# Nanobody substitutions against an SMI1/KNR4 family protein

The target is an SMI1/KNR4 family (SUKH-1) protein from Eubacteriales.

Target sequence: MWAKFDFNDPYEGEIIESINNIPIPVEYIDFMKKHNGGEGDTGKSWLLLYPFEELVEINEDYQEYLKDGFIIGSNGGGELFGINGDGKYFIVPDIVEEEYLTVIGNSIENLPEDINRYWSNQ

Starting nanobody, numbered sequentially along the chain: QVQLVESGGGLVQAGGSLRLSCAASGRTLRHYTMGWFRQAPGKERDIVAAIFGSKGRAYYADSVKGRFTISRDNAKNTVYLQMNSLKPEDTAVYYCNAGFGFGPYPGGSQSWGQGTQVTVSS

Here is the predicted structure of the unmutated complex.
């Protein structure tokens, strides 16, 4: 549910198709062309979605720790969100180890609901 | 676990300026909502300013708007509070916080610095 999200303007820069050799889902790229990240309240979490142009730099810190995915956002308080090599969305503690990664969904459109479902089941 | 160290406090005359720094180690500040809080003797700890999101959006308490500026330097992993036009009522211990969230969000935990004393004499 993106209804109250404070979106950035559409992304108009160069389109890259992978980060750390992990494919970026086309549906994510299309979303970022309309809304280049932003921040907001999902209902059970804060969500900070990083602008597309920042993703390469952000993910330099995680090349050695996250072999099958990349980070796209955070909740501002100790958890990170990302996309794996299968195009699935995940949550992980910001001390990133793959064994702590939890897949929570499969589309950017559902990400706020998927985050809320994760926290409801905790 | 992020460790936070404040510096830059001291004694200053009314109308003067100070710049507080909050240096972080252990984790990058980019993923955290960062804030400055203050506590005067006999009072509760109150929010002063916060910096959100990848765009660096800032919030300020009404009592400091126009006088204080929060900023961050990702290269130095440091958050700043520039305090201008200081008044005796600004006298307090100032604390840096990482992981400050709004509302009853589950997950995450806050980290606090040790505090730095600011004393504004008339």
């Amino acid at each position: 549910m993106w209804a109250k999200f404070d979106f950035n303007d559409p992304y108009e820069g160069e389109i890259i198709e992978s980060i750390n050799n992990i494919p970026i889902p086309v549906e994510y790229i299309d979303f970022m062309k309309k809304h280049n990240g932003g921040e907001g309240d999902t209902g059970k979490s804060w969500l900070l979605l990083y602008p597309f142009e920042e993703l390469v730099e952000i993910n330099e810190d995680y090349q050695e720790y996250l072999k099958d995915g990349f980070i796209i956002g955070s909740n501002g308080g100790g958890e990170l969100f990302g996309i794996n090599g299968d195009g699935k969305y995940f949550i992980v503690p910001d001390i990133v180890e793959e064994e702590y990664l939890t897949v929570i969904g499969n589309s950017i459109e559902n990400l706020p609901e998927d985050i809320n479902r994760y926290w409801s089941n905790q | 676990q992020v460790q936070l160290v404040e510096s830059g406090g001291g004694l200053v005359q009314a109308g003067g300026s100070l710049r507080l720094s909050c240096a972080a180690s252990g984790r990058t500040l980019r993923h955290y909502t960062m804030g400055w809080f203050r506590q005067a003797p006999g009072k509760e700890r109150d929010i002063v300013a916060a910096i959100f999101g990848s765009k660096g959006r800032a919030y300020y308490a009404d009592s400091v708007k126009g006088r204080f500026t929060i900023s961050r330097d990702n290269a130095k992993n440091t958050v700043y509070l520039q305090m201008n036009s200081l008044k005796p009522e600004d006298t307090a211990v100032y604390y840096c916080n990482a992981g400050f969230g709004f509302g009853p969000y589950p997950g995450g935990s806050q980290s606090w610095g040790q505090g730095t004393q600011v004393t504004v004499s008339s």

All structures and binding outcomes here are computed, not measured.

## Round 1: R57Y

Binder Arg57, in CDR2, forms a salt bridge with target Asp6. What happens when tyrosine takes its place?

Predicted affinity falls, and the starting design remains the parent, the design on which substitutions are made. The model cannot place the variant reliably, perhaps because this parent depends on the charge pair that neutral tyrosine removes.

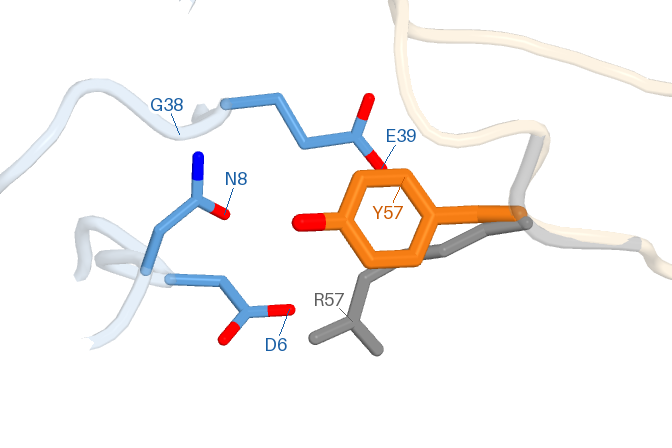
R57Y is overlaid on the parent's pose, with the old side chain gray, the new one orange, and target Asp6, Asn8 and Glu39 blue. Only one of the repeated predictions is pictured each time, with dashes for its possible hydrogen bonds; the text counts only contacts that most of the models share.

## Round 2: R30I, S54V, K55E and R57Y

Binder Arg30 pairs with target Glu57 and rests against Ile58. In CDR2, Ser54 touches target Pro51, Lys55 hydrogen-bonds to target Asn8, and Arg57 pairs with target Asp6. How does replacing all four turn out?

The variant comes out behind in the prediction and is dropped. It has no dependable pose. Removing three positive charges and adding a negative one probably suits this acidic surface poorly, though no single substitution can be blamed.

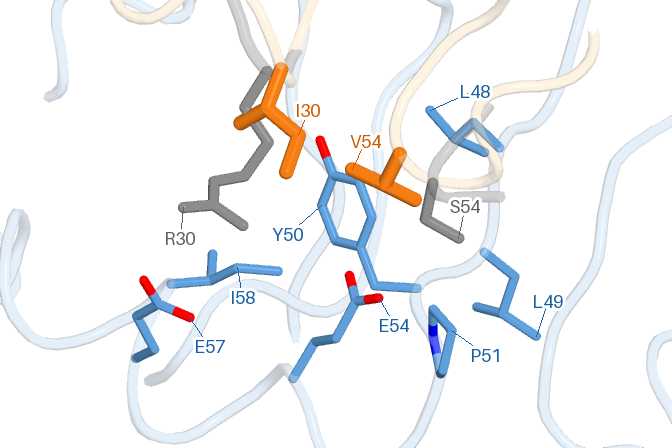
S54V and R30I are overlaid on the parent's pose near target Pro51, Glu57 and Ile58.

## Round 3: H31R

Binder His31, in CDR1, hydrogen-bonds to target Tyr50 and Tyr62, nestles against both and Leu80, and makes a backbone hydrogen bond with target Ser74. What does arginine do here?

It is expected to hurt, so the parent stays. No trustworthy pose emerges. In this parent, a long charged side chain may fit poorly where the compact ring sits.

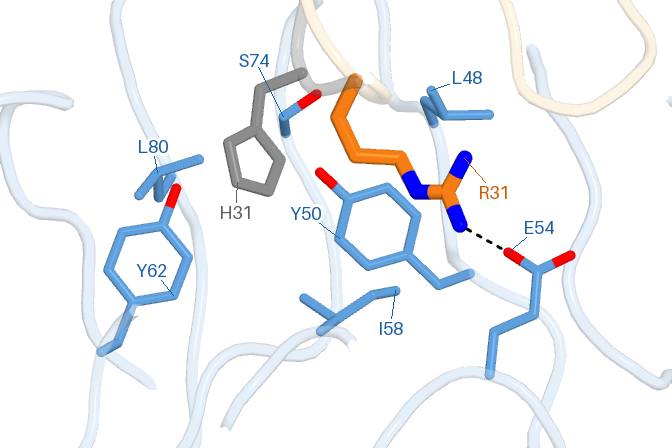
H31R is shown with target Tyr50, Glu54, Tyr62, Ser74 and Leu80.

## Round 4: S54D, R57Y, F100L and P104D

Binder Ser54 lies against target Pro51, and binder Arg57 pairs with target Asp6. Phe100 and Pro104, in CDR3, have no lasting contact with the target. What comes of changing both loops together?

Predicted affinity rises sharply, and this variant becomes the parent.

The binder shifts its pose. Its Asp54 makes a backbone hydrogen bond with target Glu39 and touches Leu48. Its Tyr57 hydrogen-bonds to target Asp6 and lies against Asp6, Glu39 and Trp46. In CDR3, Leu100 only grazes target Gly76 and Gly77, while Asp104 holds target Lys44 through a salt bridge and a hydrogen bond between backbones.

Elsewhere, binder Phe52 reaches target Trp46 and binder Lys55 pairs with target Asp6, while binder Arg27 and Arg30 lose their salt bridges to target Asp94 and Glu57. Lys55 may be taking over the role of Arg57, which would explain why R57Y is now tolerated. The gain belongs to the four substitutions as a set.

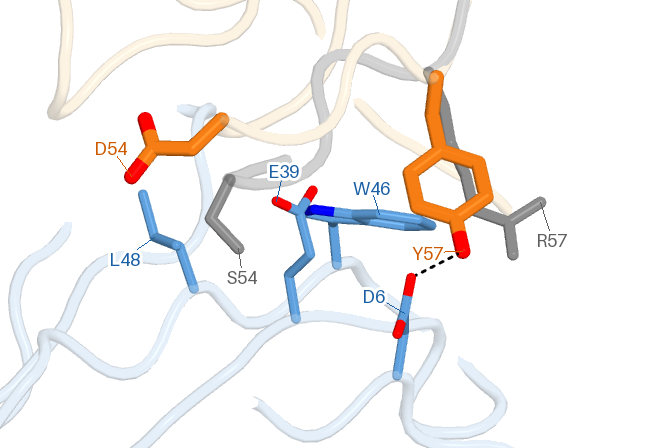
R57Y and S54D are shown in an overlay with target Asp6, Glu39, Trp46 and Leu48.

## Round 5: H31R

In the shifted pose, binder His31 still hydrogen-bonds to target Tyr50 and Tyr62 and touches Leu80, and its backbone bonds to that of target Gly76. How does arginine fare in this setting?

The variant is less likely to bind, by the model, and is set aside. Binder Arg31 pairs with target Glu54 and lies along Leu48, Tyr50 and Ile58. The histidine's hydrogen bonds vanish, however, and binder Arg30 leaves target Tyr50. These losses seem to outweigh the new salt bridge here.

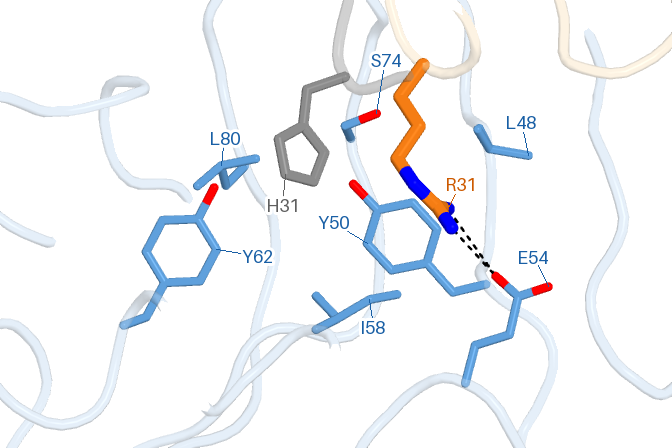
H31R appears among target Leu48, Tyr50, Glu54, Ile58 and Tyr62.

## Round 6: Y32S, Y57R, D104P and G107L

Binder Tyr32 hydrogen-bonds to target Asp94, and binder Tyr57 contacts target Asp6, Glu39 and Trp46. In CDR3, Asp104 holds target Lys44 and Gly107 brushes target Gly77. What follows when 57 and 104 revert and the other two change?

Predicted affinity falls steeply, and the parent is kept. The model finds no convincing pose. Proline has neither aspartate's charge nor a backbone NH, and serine lacks tyrosine's reach, so lost links to target Lys44 and Asp94 are plausible causes.

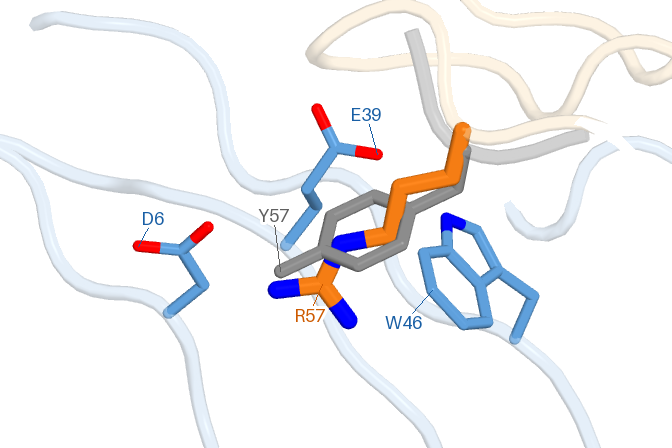
Y57R is overlaid on the parent's pose beside target Asp6, Glu39 and Trp46.

## Round 7: H31R, G101Q and P106G

Binder His31 bonds to target Tyr50, Tyr62 and Gly76, whereas Gly101 and Pro106 in CDR3 make no persistent contact. What does H31R do alongside substitutions at these two sites?

The combination comes out ahead in the prediction and becomes the parent. Binder Arg31 pairs with target Glu54 and rests on Leu48 and Tyr50. Binder Gln101 lies against target Gly77 and hydrogen-bonds to its backbone and to target Glu79. Some packing by binder Arg30, Tyr32 and Thr33 is lost.

Since H31R alone is expected to hurt the same parent, the CDR3 pair probably makes the difference. The glutamine's hydrogen bonds are the visible explanation, but added flexibility from Gly106 could also matter.

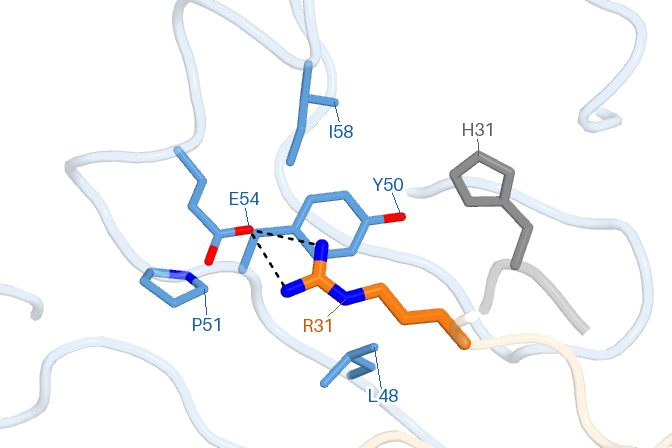
H31R is shown in an overlay with target Leu48, Tyr50 and Glu54.

## Round 8: D54K, Y57W, L100W and F102L

In CDR2, Asp54 contacts target Glu39 and Leu48, and Tyr57 contacts target Asp6, Glu39 and Trp46. In CDR3, Leu100 skims target Gly76 and Gly77, and Phe102 covers target Asp41, Ser45 and Trp46. How do a charge reversal and three changes of size play out?

They are expected to reduce affinity greatly, and none is kept. The pose moves. Binder Lys54 gains a salt bridge with target Glu54, but binder Trp57 touches only target Trp46, and Trp100 and Leu102 in CDR3 have no stable contact. CDR1 finds new contacts while losing others with target Leu48, Tyr50 and Glu54. The new charge pair apparently cannot make up for the disrupted packing.

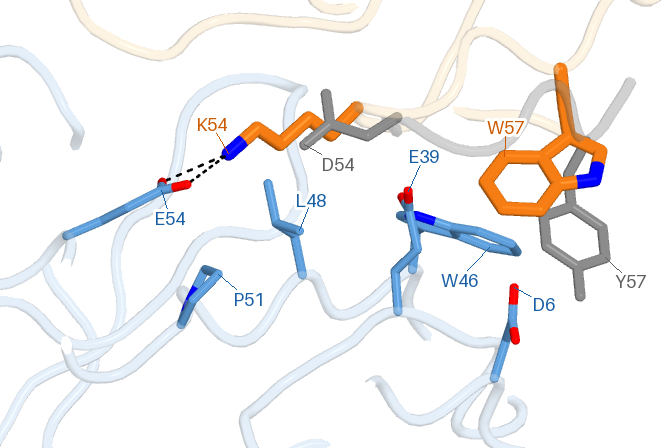
D54K and Y57W are shown with target Asp6, Glu39, Trp46, Leu48 and Glu54.

## Round 9: F52W, G53R and G99W

Binder Phe52 leans on target Trp46. Binder Gly53 just reaches target Glu39 and Trp46, and binder Gly99 just reaches target Gly76 and Gly77. What is the effect of enlarging all three?

By the model, the variant is far less likely to bind, so the parent stands. Its placement is uncertain. Glycines this close to the target may leave little room for large side chains, making crowding a reasonable guess.

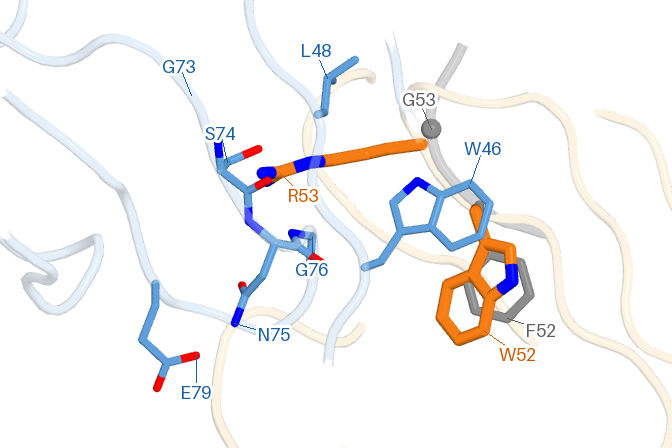
F52W and G53R are overlaid on the parent's pose near target Trp46, Leu48, Asn75 and Gly76.

## Round 10: K55R

Binder Lys55 forms a salt bridge with target Asp6, a hydrogen bond with Asn8 and a backbone hydrogen bond with Glu39. Does it matter which positive side chain sits here?

Arginine is expected to reduce affinity, and lysine stays. Binder Arg55 keeps those contacts and adds a hydrogen bond to the backbone of target Asp6, while binder Tyr57 stops packing against that residue. The contacts do not clearly explain the result.

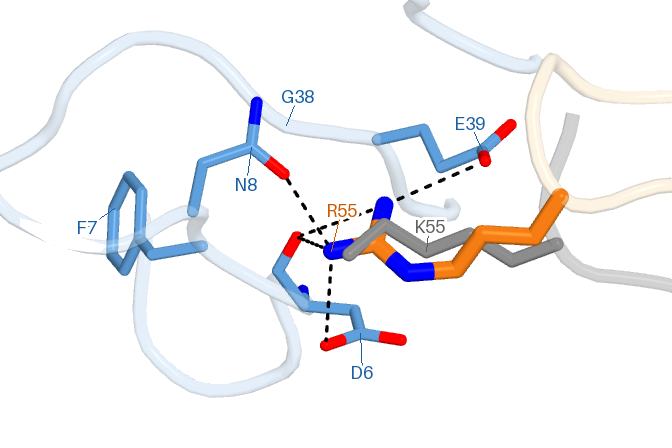
K55R is shown beside target Asp6, Asn8 and Glu39.

## Round 11: F102L

The ring of binder Phe102 spans target Asp41, Ser45 and Trp46. How does leucine compare?

It comes out behind in the prediction and is not carried forward. Binder Leu102 still touches target Asp41 and Ser45 but misses Trp46, and binder Arg31 loses target Leu48 and Glu54. This suggests that the broad aromatic ring reaches the tryptophan and helps steady the wider interface.

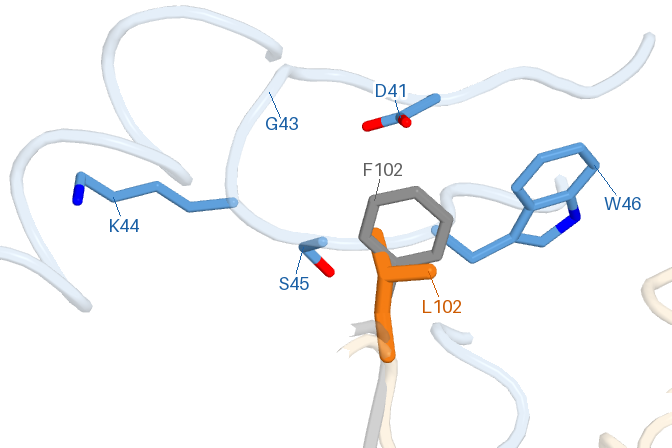
F102L is shown with target Asp41, Ser45 and Trp46.

## Round 12: R31Y, T33F and G53P

Binder Arg31 pairs with target Glu54 and lies on Leu48 and Tyr50. Binder Thr33 bonds backbone to backbone with target Gly76, and binder Gly53 grazes target Glu39 and Trp46. What happens with a ring at each position?

Predicted affinity is about unchanged, and the parent is retained. Binder Tyr31 keeps the packing and hydrogen-bonds to target Glu54. Binder Phe33 preserves the backbone bond and, like binder Pro53, presses against target Trp46.

Those gains may be offset elsewhere: binder Asp54 sits near the like charge of target Glu39, and binder Tyr57 and Gln101 lose some packing.

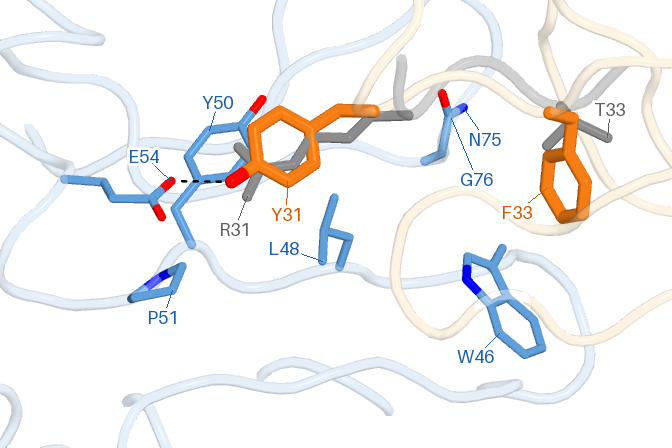
R31Y and T33F appear with target Trp46, Leu48, Tyr50, Glu54 and Gly76.

## Round 13: T33R, F52P and G99F

Binder Thr33 bonds to the backbone of target Gly76, binder Phe52 meets target Trp46, and binder Gly99 lightly touches target Gly76 and Gly77. How do arginine, proline and phenylalanine fare in their places?

The set is expected to hurt badly and is discarded. With no reliable pose, the cause is uncertain. Proline removes an aromatic contact and may distort CDR2, while bulk at 99 may crowd the target's glycine loop.

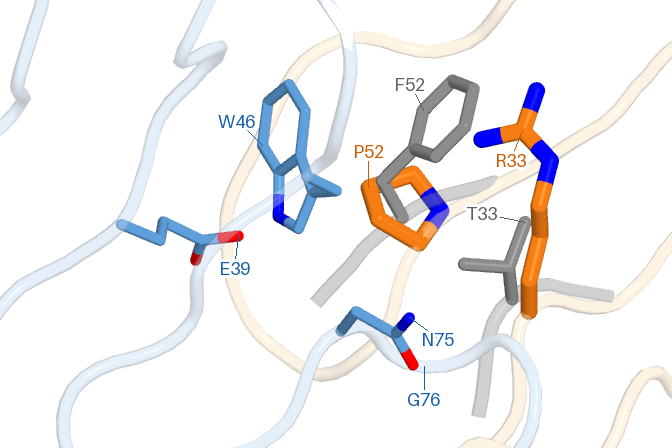
T33R and F52P are overlaid on the parent's pose near target Glu39, Trp46 and Gly76.

## Round 14: K55L, Y57H and Q101Y

Binder Lys55 engages target Asp6, Asn8 and Glu39, binder Tyr57 contacts target Asp6, Glu39 and Trp46, and binder Gln101 bonds to target Gly77 and Glu79. What comes of exchanging these polar residues?

The variant comes out far behind in the prediction, leaving the parent in place. The model cannot settle on a pose. Leucine cannot form lysine's salt bridge, and tyrosine may not reproduce glutamine's bonding geometry, so both loops may lose their hold.

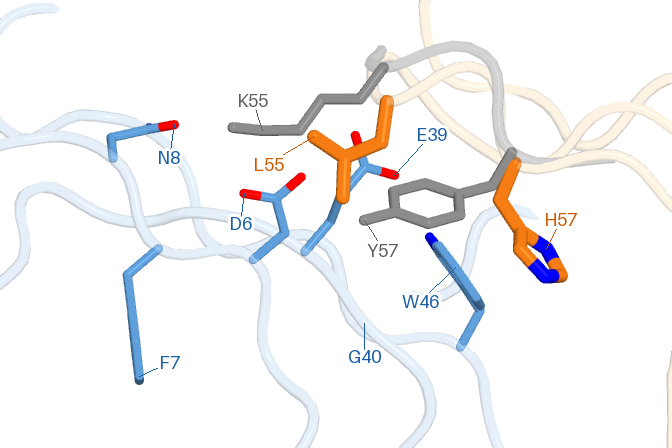
K55L and Y57H are overlaid on the parent's pose beside target Asp6, Asn8, Glu39 and Trp46.

## Round 15: Y57A

Binder Tyr57 hydrogen-bonds to target Asp6 and lies against Asp6, Glu39 and Trp46. What happens when its side chain becomes a methyl group?

The substitution is expected to enhance affinity, and the variant becomes the parent. Binder Ala57 touches only target Trp46, so contacts alone do not explain the gain. With binder Lys55 already paired to target Asp6, accommodating the tyrosine may cost more than its contacts return.

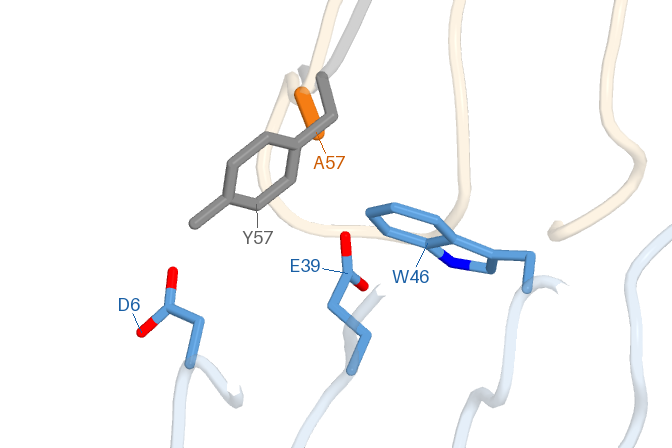
Y57A is shown with target Asp6, Glu39 and Trp46.

## Round 16: R31Y, Y32L, G106D and G107S

Binder Arg31 pairs with target Glu54 and rests on Leu48 and Tyr50, while binder Tyr32 hydrogen-bonds to target Asp94. Gly106 and Gly107 in CDR3 have no regular partner. How does this combination fare?

Predicted affinity falls, and the parent is kept. Binder Tyr31 retains the packing but trades the salt bridge for a hydrogen bond. Binder Leu32 loses target Asp94 and only brushes Gly76, and the new CDR3 residues find no steady contact. Weaker polar contacts in CDR1 are a plausible cause, though replacing the glycines could also contribute.

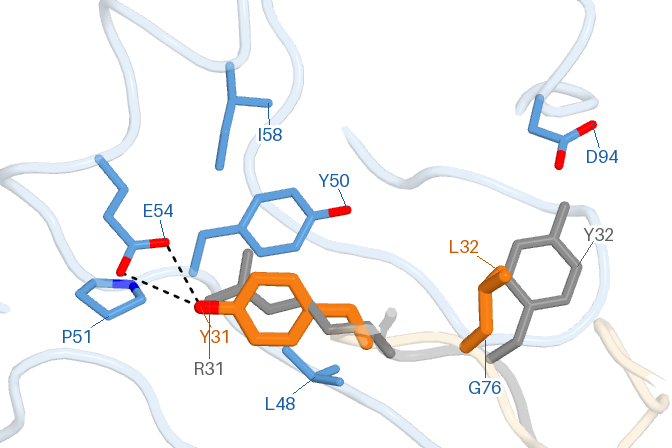
R31Y and Y32L are shown with target Leu48, Tyr50, Glu54, Gly76 and Asp94.

## The resulting design

The best design is the one from round 15, which differs from the start by H31R, S54D, R57A, F100L, G101Q, P104D and P106G. It comes out far ahead of the start in the prediction, and its interface is modelled with confidence.

Final sequence: QVQLVESGGGLVQAGGSLRLSCAASGRTLRRYTMGWFRQAPGKERDIVAAIFGDKGAAYYADSVKGRFTISRDNAKNTVYLQMNSLKPEDTAVYYCNAGLQFGDYGGGSQSWGQGTQVTVSS

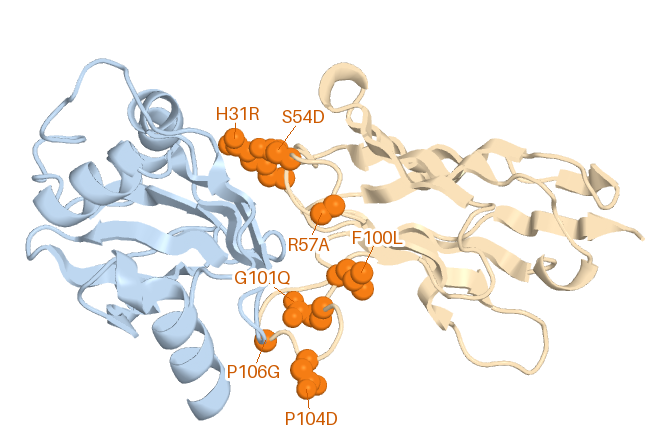
The whole final complex shows the target in pale blue and the binder in pale orange, with side chains that differ from the start as orange spheres.

## What this target wants from a binder

The predictions favor positive side chains facing the target's acidic residues: binder Arg30 and Arg31 at target Glu54, and binder Lys55, in preference to arginine, at target Asp6. Arg31 is favored only in company with G101Q and P106G.

Around target Trp46, they favor phenylalanine at binder positions 52 and 102, with alanine preferred to tyrosine at 57. Polar links complete the modelled interface: binder Tyr32 to target Asp94, the backbone of binder Thr33 to target Gly76, and a backbone hydrogen bond between binder Asp54 and target Glu39. In CDR3, favored combinations bring Gln101 to target Gly77 and Glu79, and Asp104 to target Lys44.

The predictions disfavor sets that remove the positive charge at binder position 55, put bulk at 99 while replacing Phe52, or give up the hydrogen bond of Tyr32. Positions 31 and 57 depend on the rest of the binder, so substitutions there are worth reassessing whenever the parent changes.